Minibinder design against an Actinomycetes 2'-5' RNA ligase superfamily protein

Target sequence: MDDSPRQPQPPRLVLAPGGGEGGDAPLPGLEELPGGAGQPWGAGEPLLWHVSVTFAGPRVPRQQLHAALVRLVEAQPFPATVRYNDERAEISYWDEAEDVDDAAALGLRMWAENRRAADLPGWRAVGIEVVDRETLRARGERTPPPAALGDVRPW

Starting binder sequence: MELRLRKGLTVTIWRDDDDDDDDDATYYARISDEDGDTDFRVRVNLDDGGTSLSFWVSPLEGSPLPPGTAEALVLLIRYVVRRRQ

Folding the sequences together gives this model.
Amino acid sequence: MDDSPRQPQPPRLVLAPGGGEGGDAPLPGLEELPGGAGQPWGAGEPLLWHVSVTFAGPRVPRQQLHAALVRLVEAQPFPATVRYNDERAEISYWDEAEDVDDAAALGLRMWAENRRAADLPGWRAVGIEVVDRETLRARGERTPPPAALGDVRPW
Amino acid sequence: MELRLRKGLTVTIWRDDDDDDDDDATYYARISDEDGDTDFRVRVNLDDGGTSLSFWVSPLEGSPLPPGTAEALVLLIRYVVRRRQ
């Protein structure tokens, strides 16, 4: 699968997870792997936010909306899950951000920034939820899996 | 509070005086543009560590949300988060 990112440093992982995914034996060729030895100041973990943003507006035909939502998801540099009906759409994804309001701003602006390119209806943001991964775990809720291929479905 | 987003677009935000509960706050917002004013209520939940936020909009009079709504919501969220830092 070629999901070539357009940005200069999207982490295009070739499925080389640290610690030997699938294969138990550590393979040679660990040059340039980020390890504690190459980072004298320690390694920070990325802060992940689960974002669920909701847009709503006048009713539109479902076939037309579905096609627009697929174009929207395919335009994003991250996997997203969309659930919708003919007057409302909820878009969920994981985002790396420094703090909660930066994560929220991306979600709140997504519709308008992509409206013309994806041919979206003139809907407006009506809600958002942003929760970091550790808080989600503390709530006892399962961590949502990352969307694999842009999952766009009606409720 | 009054925030000017750009020429011809103003957001006025206020809240009730009963804000003993910082985890759960209701704000009211008015977006003023060339077409008039639109008022809506924003329910905000923000935990003490800034690790979760939910934000839900309810139009007060059934009017459609105006085009500046996303910009106003972003500014409100930044204001709310920064007050707690």
């Amino acid at each position: 699968m070629d999901d070539s990112p357009r940005q200069p440093q999207p982490p295009r992982l070739v499925l080389a997870p640290g610690g030997g995914e699938g294969g138990d034996a550590p393979l040679p060729g660990l040059e340039e792997l980020p390890g504690g030895a190459g980072q004298p100041w320690g390694a920070g973990e990325p802060l992940l936010w689960h974002v669920s943003v909701t847009f709503a507006g006048p009713r539109v035909p479902r076939q037309q909306l579905h096609a627009a939502l697929v174009r929207l998801v395919e335009a994003q540099p991250f996997p997203a899950t969309v659930r919708y009906n003919d007057e409302r759409a909820e878009i969920s994804y994981w985002d790396e951000a420094e703090d909660v309001d930066d994560a929220a701003a991306l979600g709140l602006r997504m519709w308008a920034e992509n409206r013309r390119a994806a041919d979206l209806p003139g809907w407006r943001a009506v809600g958002i939820e942003v929760v970091d991964r550790e808080t989600l775990r503390a709530r006892g809720e399962r961590t949502p899996p990352p969307a694999a291929l842009g999952d766009v479905r009606p409720w | 509070m009054e925030l000017r987003l750009r020429k011809g677009l103003t957001v006025t935000i206020w809240r009730d005086d009963d804000d003993d509960d910082d985890d759960d706050a209701t704000y009211y917002a008015r977006i003023s543009d060339e077409d008039g004013d639109t008022d809506f209520r924003v329910r905000v939940n923000l935990d003490d560590g800034g690790t979760s936020l939910s934000f839900w909009v309810s139009p007060l009079e059934g009017s459609p949300l105006p085009p500046g709504t996303a910009e106003a919501l972003v500014l409100l969220i930044r204001y709310v988060v920064r007050r707690r830092q």

Every structure and binding outcome described here is a computational prediction, not a measurement.

1. The binder edit p.Gly50Pro is predicted to strengthen binding. Proline itself only grazes target Val100, but the pose shifts: binder Asp48 gains a salt bridge to target Arg139 as binder Ser52 loses its hydrogen bond there, and binder Thr51 adds contacts with target Trp49 and Asp132. Proline may stiffen this loop in a shape that presents its neighbours well. This variant becomes the current lead.

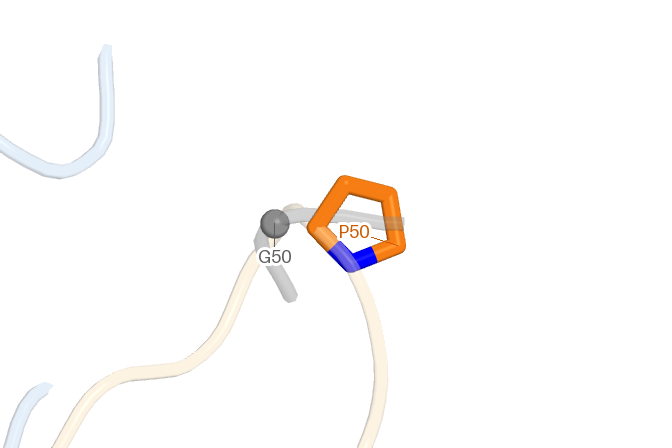
The p.Gly50Pro site, with the old side chain gray and the new one orange; target residues, blue in the close-ups, are too distant to appear here. Throughout, dashed lines are the polar contacts of just the one model drawn; the discussion ignores those that don't recur across predictions.

2. With p.Arg43Val + p.Ser52Tyr + p.Leu53Glu + p.Leu65Tyr, the variant ranks far lower and cannot be placed reliably on the target. In the lead, Ser52 and Leu53 of the binding strand touch target Val131, Val100 and Val130, loop residue Leu65 meets target Arg124, and Arg43 has no stable partner. A charge among valines is a plausible problem, but no edit is isolated.

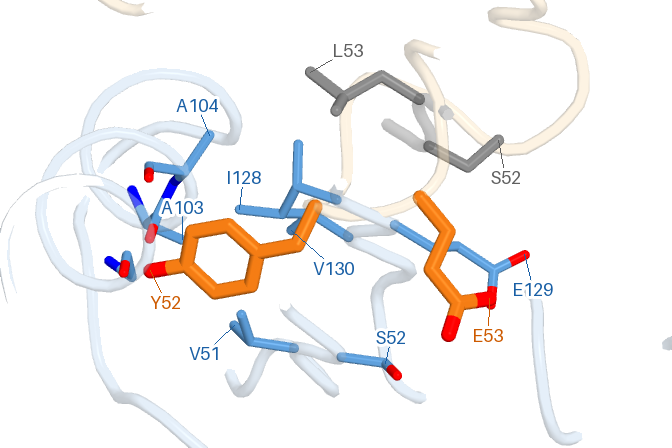
Edits p.Ser52Tyr and p.Leu53Glu overlaid on the earlier pose, near target Ala104, Ile128, Glu129 and Val130.

3. Predicted affinity decreases sharply with p.Ser54Ile. This strand position still touches target Glu129, but the pose moves and binder Leu53 loses side-chain contact with target Val130. Isolated beside a carboxylate, a branched hydrocarbon may fit poorly where serine offered a polar group.

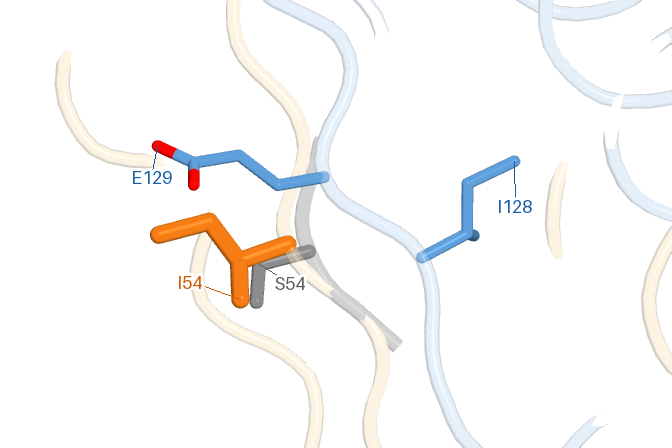
Edit p.Ser54Ile beside target Ile128 and Glu129.

4. The edit p.Arg43Met leaves predicted binding essentially unchanged. Neither side chain at this strand position holds a lasting contact with the target, so the charge seems dispensable. The current lead stays.

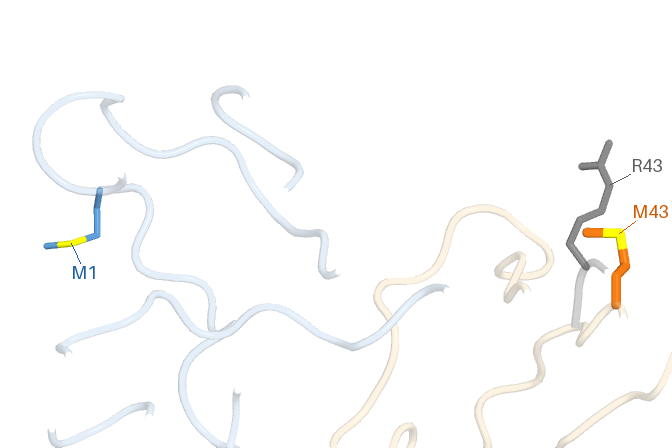
Edit p.Arg43Met with target Met1.

5. The variant p.Leu53Arg is expected to be a much weaker binder. Arginine keeps the backbone hydrogen bond to target Val130 and the contact with target Val100, but loses leucine's packing against Val130. Binder Thr51 also leaves target Trp49, and new contacts elsewhere do not compensate. The valine patch probably accommodates a charge badly.

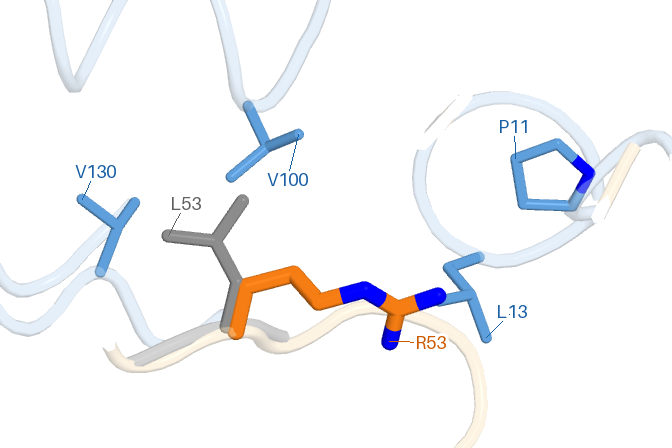
Edit p.Leu53Arg near target Val100 and Val130, with the old binder overlaid on the new pose.

6. The edit p.Trp56Phe is expected to hurt binding. From the binding strand, tryptophan lies against target Thr54, Val126 and Gly127, whereas phenylalanine only brushes the last two. The smaller ring apparently covers too little of this surface.

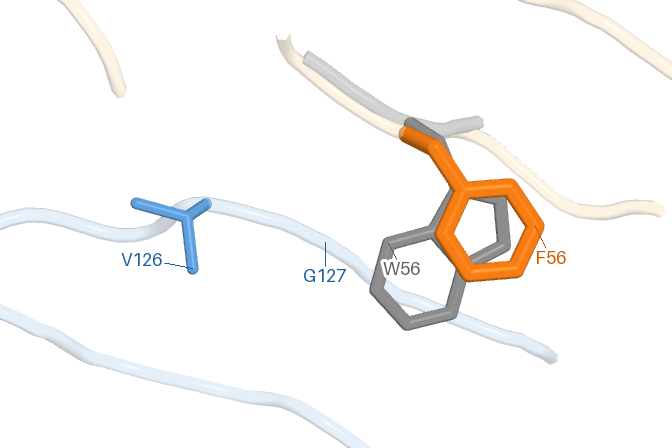
Edit p.Trp56Phe by target Val126 and Gly127, with the old binder overlaid on the new pose.

7. The variant p.Trp56Asp ranks far lower, with no dependable binding pose. Aspartate removes the ring that covered target Thr54, Val126 and Gly127 and brings a charge to a largely nonpolar patch. Together with the phenylalanine result, this suggests that a broad ring matters here.

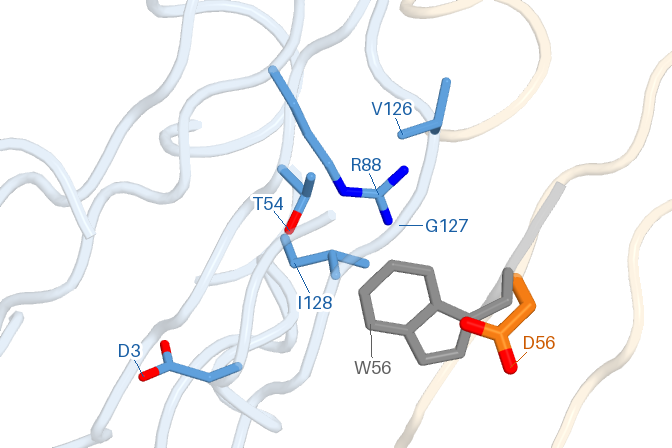
Edit p.Trp56Asp among target Thr54, Arg88, Val126, Gly127 and Ile128.

8. The edit p.Ile77Gln is predicted to weaken binding greatly. Isoleucine, on the binder's helix, rests against Asp101 and Ala104 of a target helix, while glutamine finds no stable contact. Binder Leu53 also loses its packing with target Val100 and Val130, so the hydrophobic side chain may help seat both helix and strand.

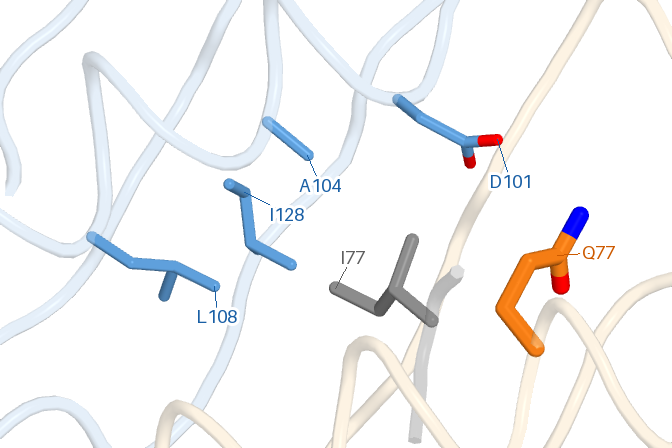
Edit p.Ile77Gln near target Asp101, Ala104, Leu108 and Ile128.

9. Predicted affinity decreases steeply for p.Arg6Lys + p.Ser54Asp + p.Ala70Val + p.Val74Thr, and the pose becomes uncertain. In the lead, helix residues Ala70 and Val74 touch target Leu108, Val74 also meets target Ala105, and Arg6 has no regular partner. Added bulk or polarity could disturb that packing, and Asp54 could repel target Glu129, but these effects cannot be separated.

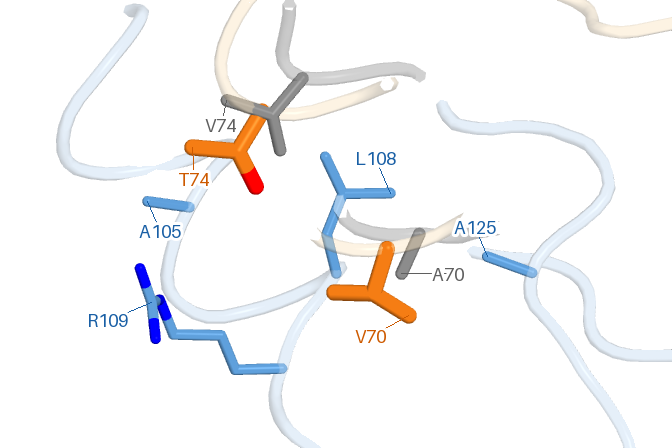
Edits p.Ala70Val and p.Val74Thr near target Ala105, Leu108, Arg109 and Ala125.

10. With p.Thr38Arg, the design is expected to be a far weaker binder, and no convincing complex emerges. Thr38 sits on a binder strand without lasting target contact, so the contacts do not explain the result.

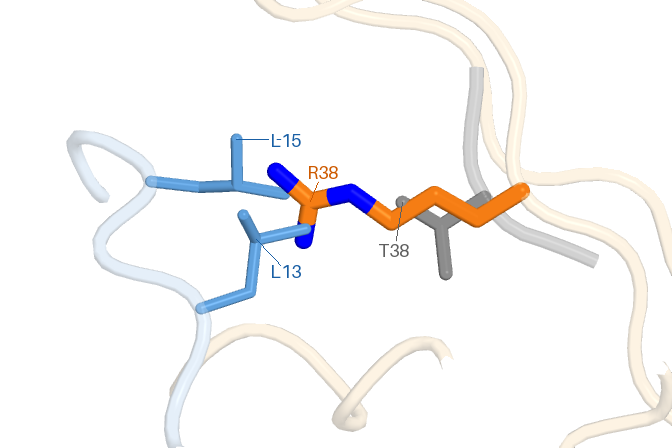
Edit p.Thr38Arg overlaid on the earlier pose, near target Leu13 and Leu15.

11. The combination p.Thr51Glu + p.Ser54His + p.Pro64Tyr + p.Pro67Leu ranks far lower and has no reliable placement. In the lead, loop residue Thr51 touches target Trp49 and hydrogen-bonds to target Asp132, which glutamate might repel. Binder Ser54 and Pro67 meet target Glu129 and Arg124 respectively, while Pro64 has no stable partner. Replacing both prolines could also loosen their loop; the cause remains open.

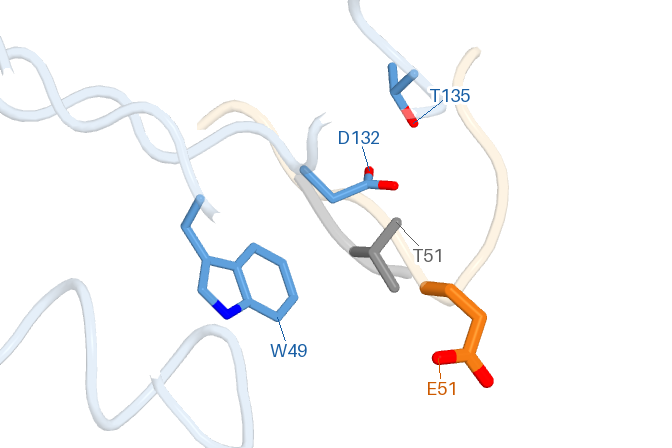
Edit p.Thr51Glu with target Trp49, Asp132 and Thr135.

12. The edit p.Asp48Ser is predicted to weaken binding. The loop aspartate touches target Thr135 and forms a salt bridge with target Arg139, and serine does neither. Binder Thr51 also loses its contact with target Trp49 and its side-chain hydrogen bond to target Asp132, suggesting that the charge pair helps anchor the loop.

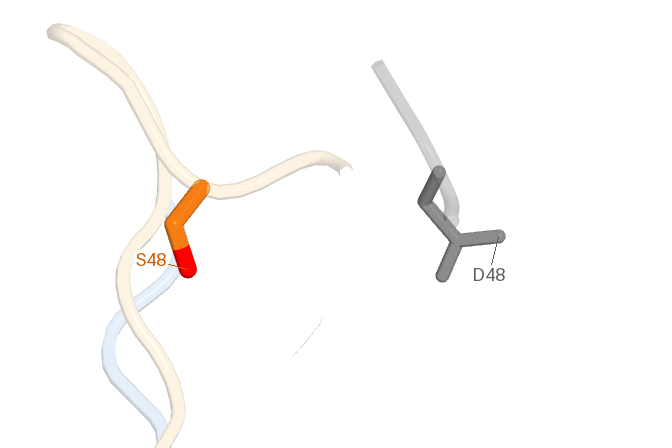
The p.Asp48Ser site, with the old binder overlaid on the new pose and no target residue near enough to draw.

13. For p.Arg43Val + p.Leu53Val + p.Phe55Thr + p.Leu73Phe, predicted affinity decreases greatly and the binder's position is unresolved. In the lead, strand residues Leu53 and Phe55 pair through their backbones with target Val130 and Ile128, helix residue Leu73 touches target Leu108, and Arg43 has no lasting contact. Shrinking the strand side chains while enlarging the helix one may spoil the packing, though no single edit can be blamed.

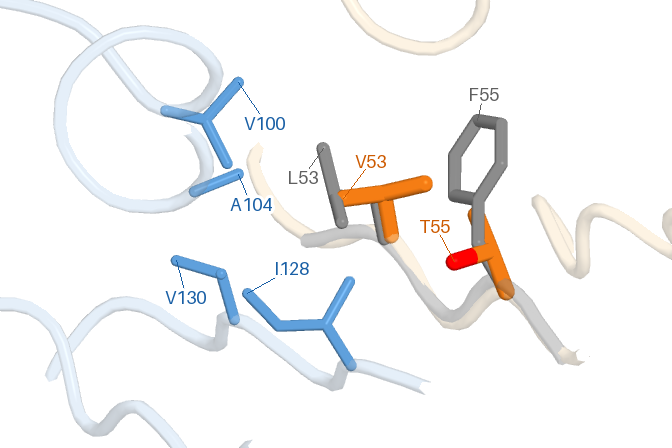
Edits p.Leu53Val and p.Phe55Thr overlaid on the earlier pose, near target Val100, Ala104, Ile128 and Val130.

14. The variant p.Pro66Gln ranks lower. The backbone of the loop proline hydrogen-bonds to target Arg124, and glutamine loses this bond. Despite new contacts with target Ile128 and Arg109 elsewhere, the result suggests that proline's rigidity keeps the loop usefully oriented.

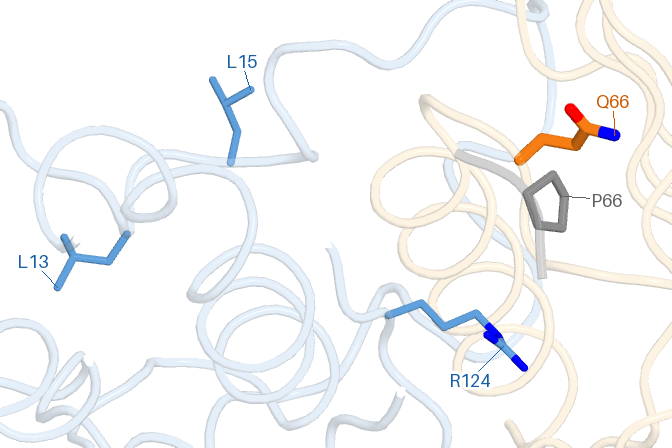
Edit p.Pro66Gln with target Leu13, Leu15 and Arg124.

15. The edit p.Leu65Phe is expected to hurt binding. Leucine lies against target Arg124 and hydrogen-bonds to it through the backbone. Phenylalanine instead meets target Ala125 and Val126 in a different pose, perhaps because the ring does not fit the original loop arrangement.

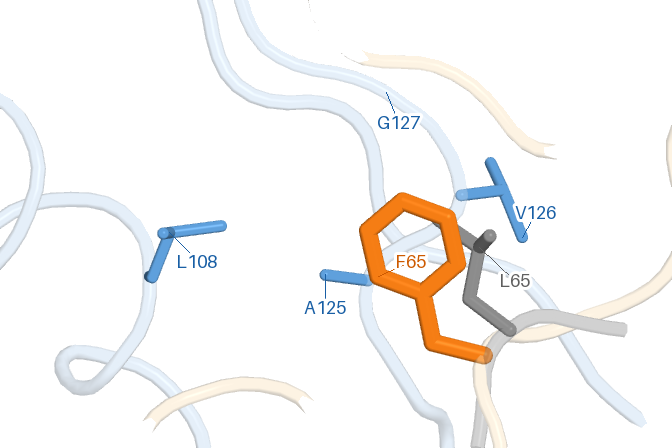
Edit p.Leu65Phe near target Leu108, Ala125, Val126 and Gly127, with the old binder overlaid on the new pose.

16. Predicted affinity increases with p.Gly62Asp. Neither residue at this loop position keeps contact with the target. As the pose shifts, binder Ser52 trades its contact with target Val131 for a hydrogen bond to target Arg139, which does not clearly explain the gain. The edit is kept in the current lead.

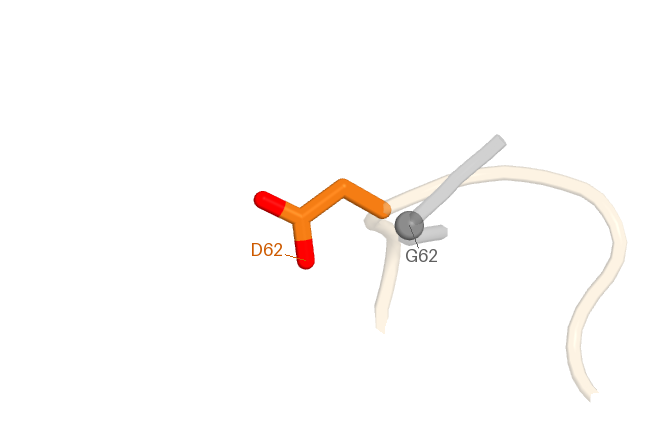
The p.Gly62Asp site, with the old binder overlaid on the new pose and no target residue within drawing range.

17. The variant p.Asp47Lys + p.Ser52Ala + p.Ser54Arg + p.Thr69Tyr is expected to be a stronger binder. On the strand, Arg54 adds a salt bridge to target Glu129, and Ala52 touches target Val131 in place of serine's bond to target Arg139. On the helix, Thr69 only skimmed target Ala125, whereas tyrosine lies against target Arg124 and Ala125 and hydrogen-bonds to the Ala125 backbone. Loop position 47 still has no stable partner.

Elsewhere, binder Ser63 and Glu71 engage target Arg124 and Arg109 respectively, while some packing by binder Asp48, Leu53 and Trp56 is lost. Charge pairing and tyrosine's reach are plausible contributors, but neither is tested alone. All four edits pass into the current lead.

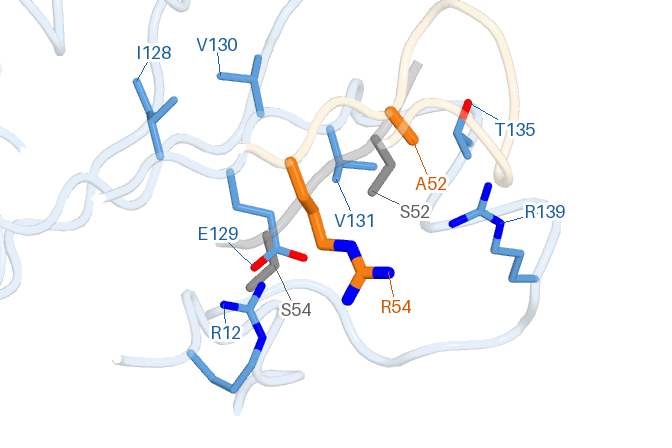
Edits p.Ser52Ala and p.Ser54Arg near target Glu129, Val131, Thr135 and Arg139.

18. The edit p.Phe55Met is expected to help binding. Methionine keeps the strand's backbone hydrogen bond and side-chain contact with target Ile128, and also reaches target Leu108. Its flexible, nonpolar chain may fit better between the target's strand and helix, even though binder Glu71 loses its salt bridge to target Arg109. This variant becomes the current lead.

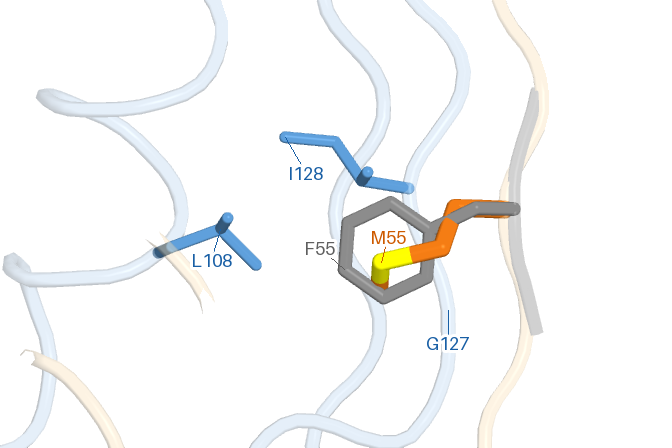
Edit p.Phe55Met with target Leu108, Gly127 and Ile128, the old binder overlaid on the new pose.

The best design carries p.Asp47Lys + p.Gly50Pro + p.Ser52Ala + p.Ser54Arg + p.Phe55Met + p.Gly62Asp + p.Thr69Tyr. It ranks far higher than the start, and its interface is predicted with confidence.

Final binder sequence: MELRLRKGLTVTIWRDDDDDDDDDATYYARISDEDGDTDFRVRVNLKDGPTALRMWVSPLEDSPLPPGYAEALVLLIRYVVRRRQ

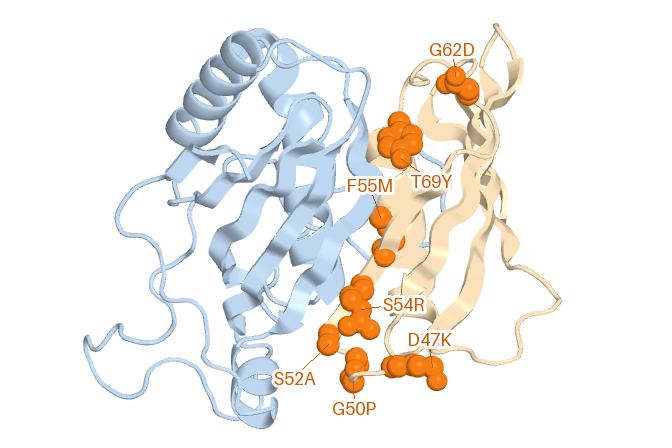
The final complex, with the target pale blue, the binder pale orange and side chains that differ from the start as orange spheres.

The predictions favor a binder strand whose backbone at positions 53, 55 and 57 pairs with target Val130, Ile128 and Val126. Its preferred side chains are leucine at 53, a flexible hydrophobe at 55 and tryptophan at 56, although Trp56 is not among the final model's stable contacts. Arginine at 54 complements target Glu129, but the final model shows contact without a persistent salt bridge.

Alongside, the favored helix presents nonpolar Leu73, Val74, Ile77 and Val81 to the target surface from Val100 to Leu108, while binder Arg78 and Arg82 pair with target Asp101 and Asp102. At one end of the strand, the models favor an acid at 48 for target Arg139, proline at 50 and threonine at 51 for target Asp132. At the other, they favor Asp62, Leu65 and Pro66 in the loop, with Tyr69 reaching target Arg124 and Ala125.

The predictions argue against charge at 53 or 56, a smaller ring at 56, isoleucine at 54, glutamine at 66 or 77, phenylalanine at 65 and loss of the acid at 48. They also disfavor arginine at 38, a reminder that a position without direct contacts is not necessarily free to change.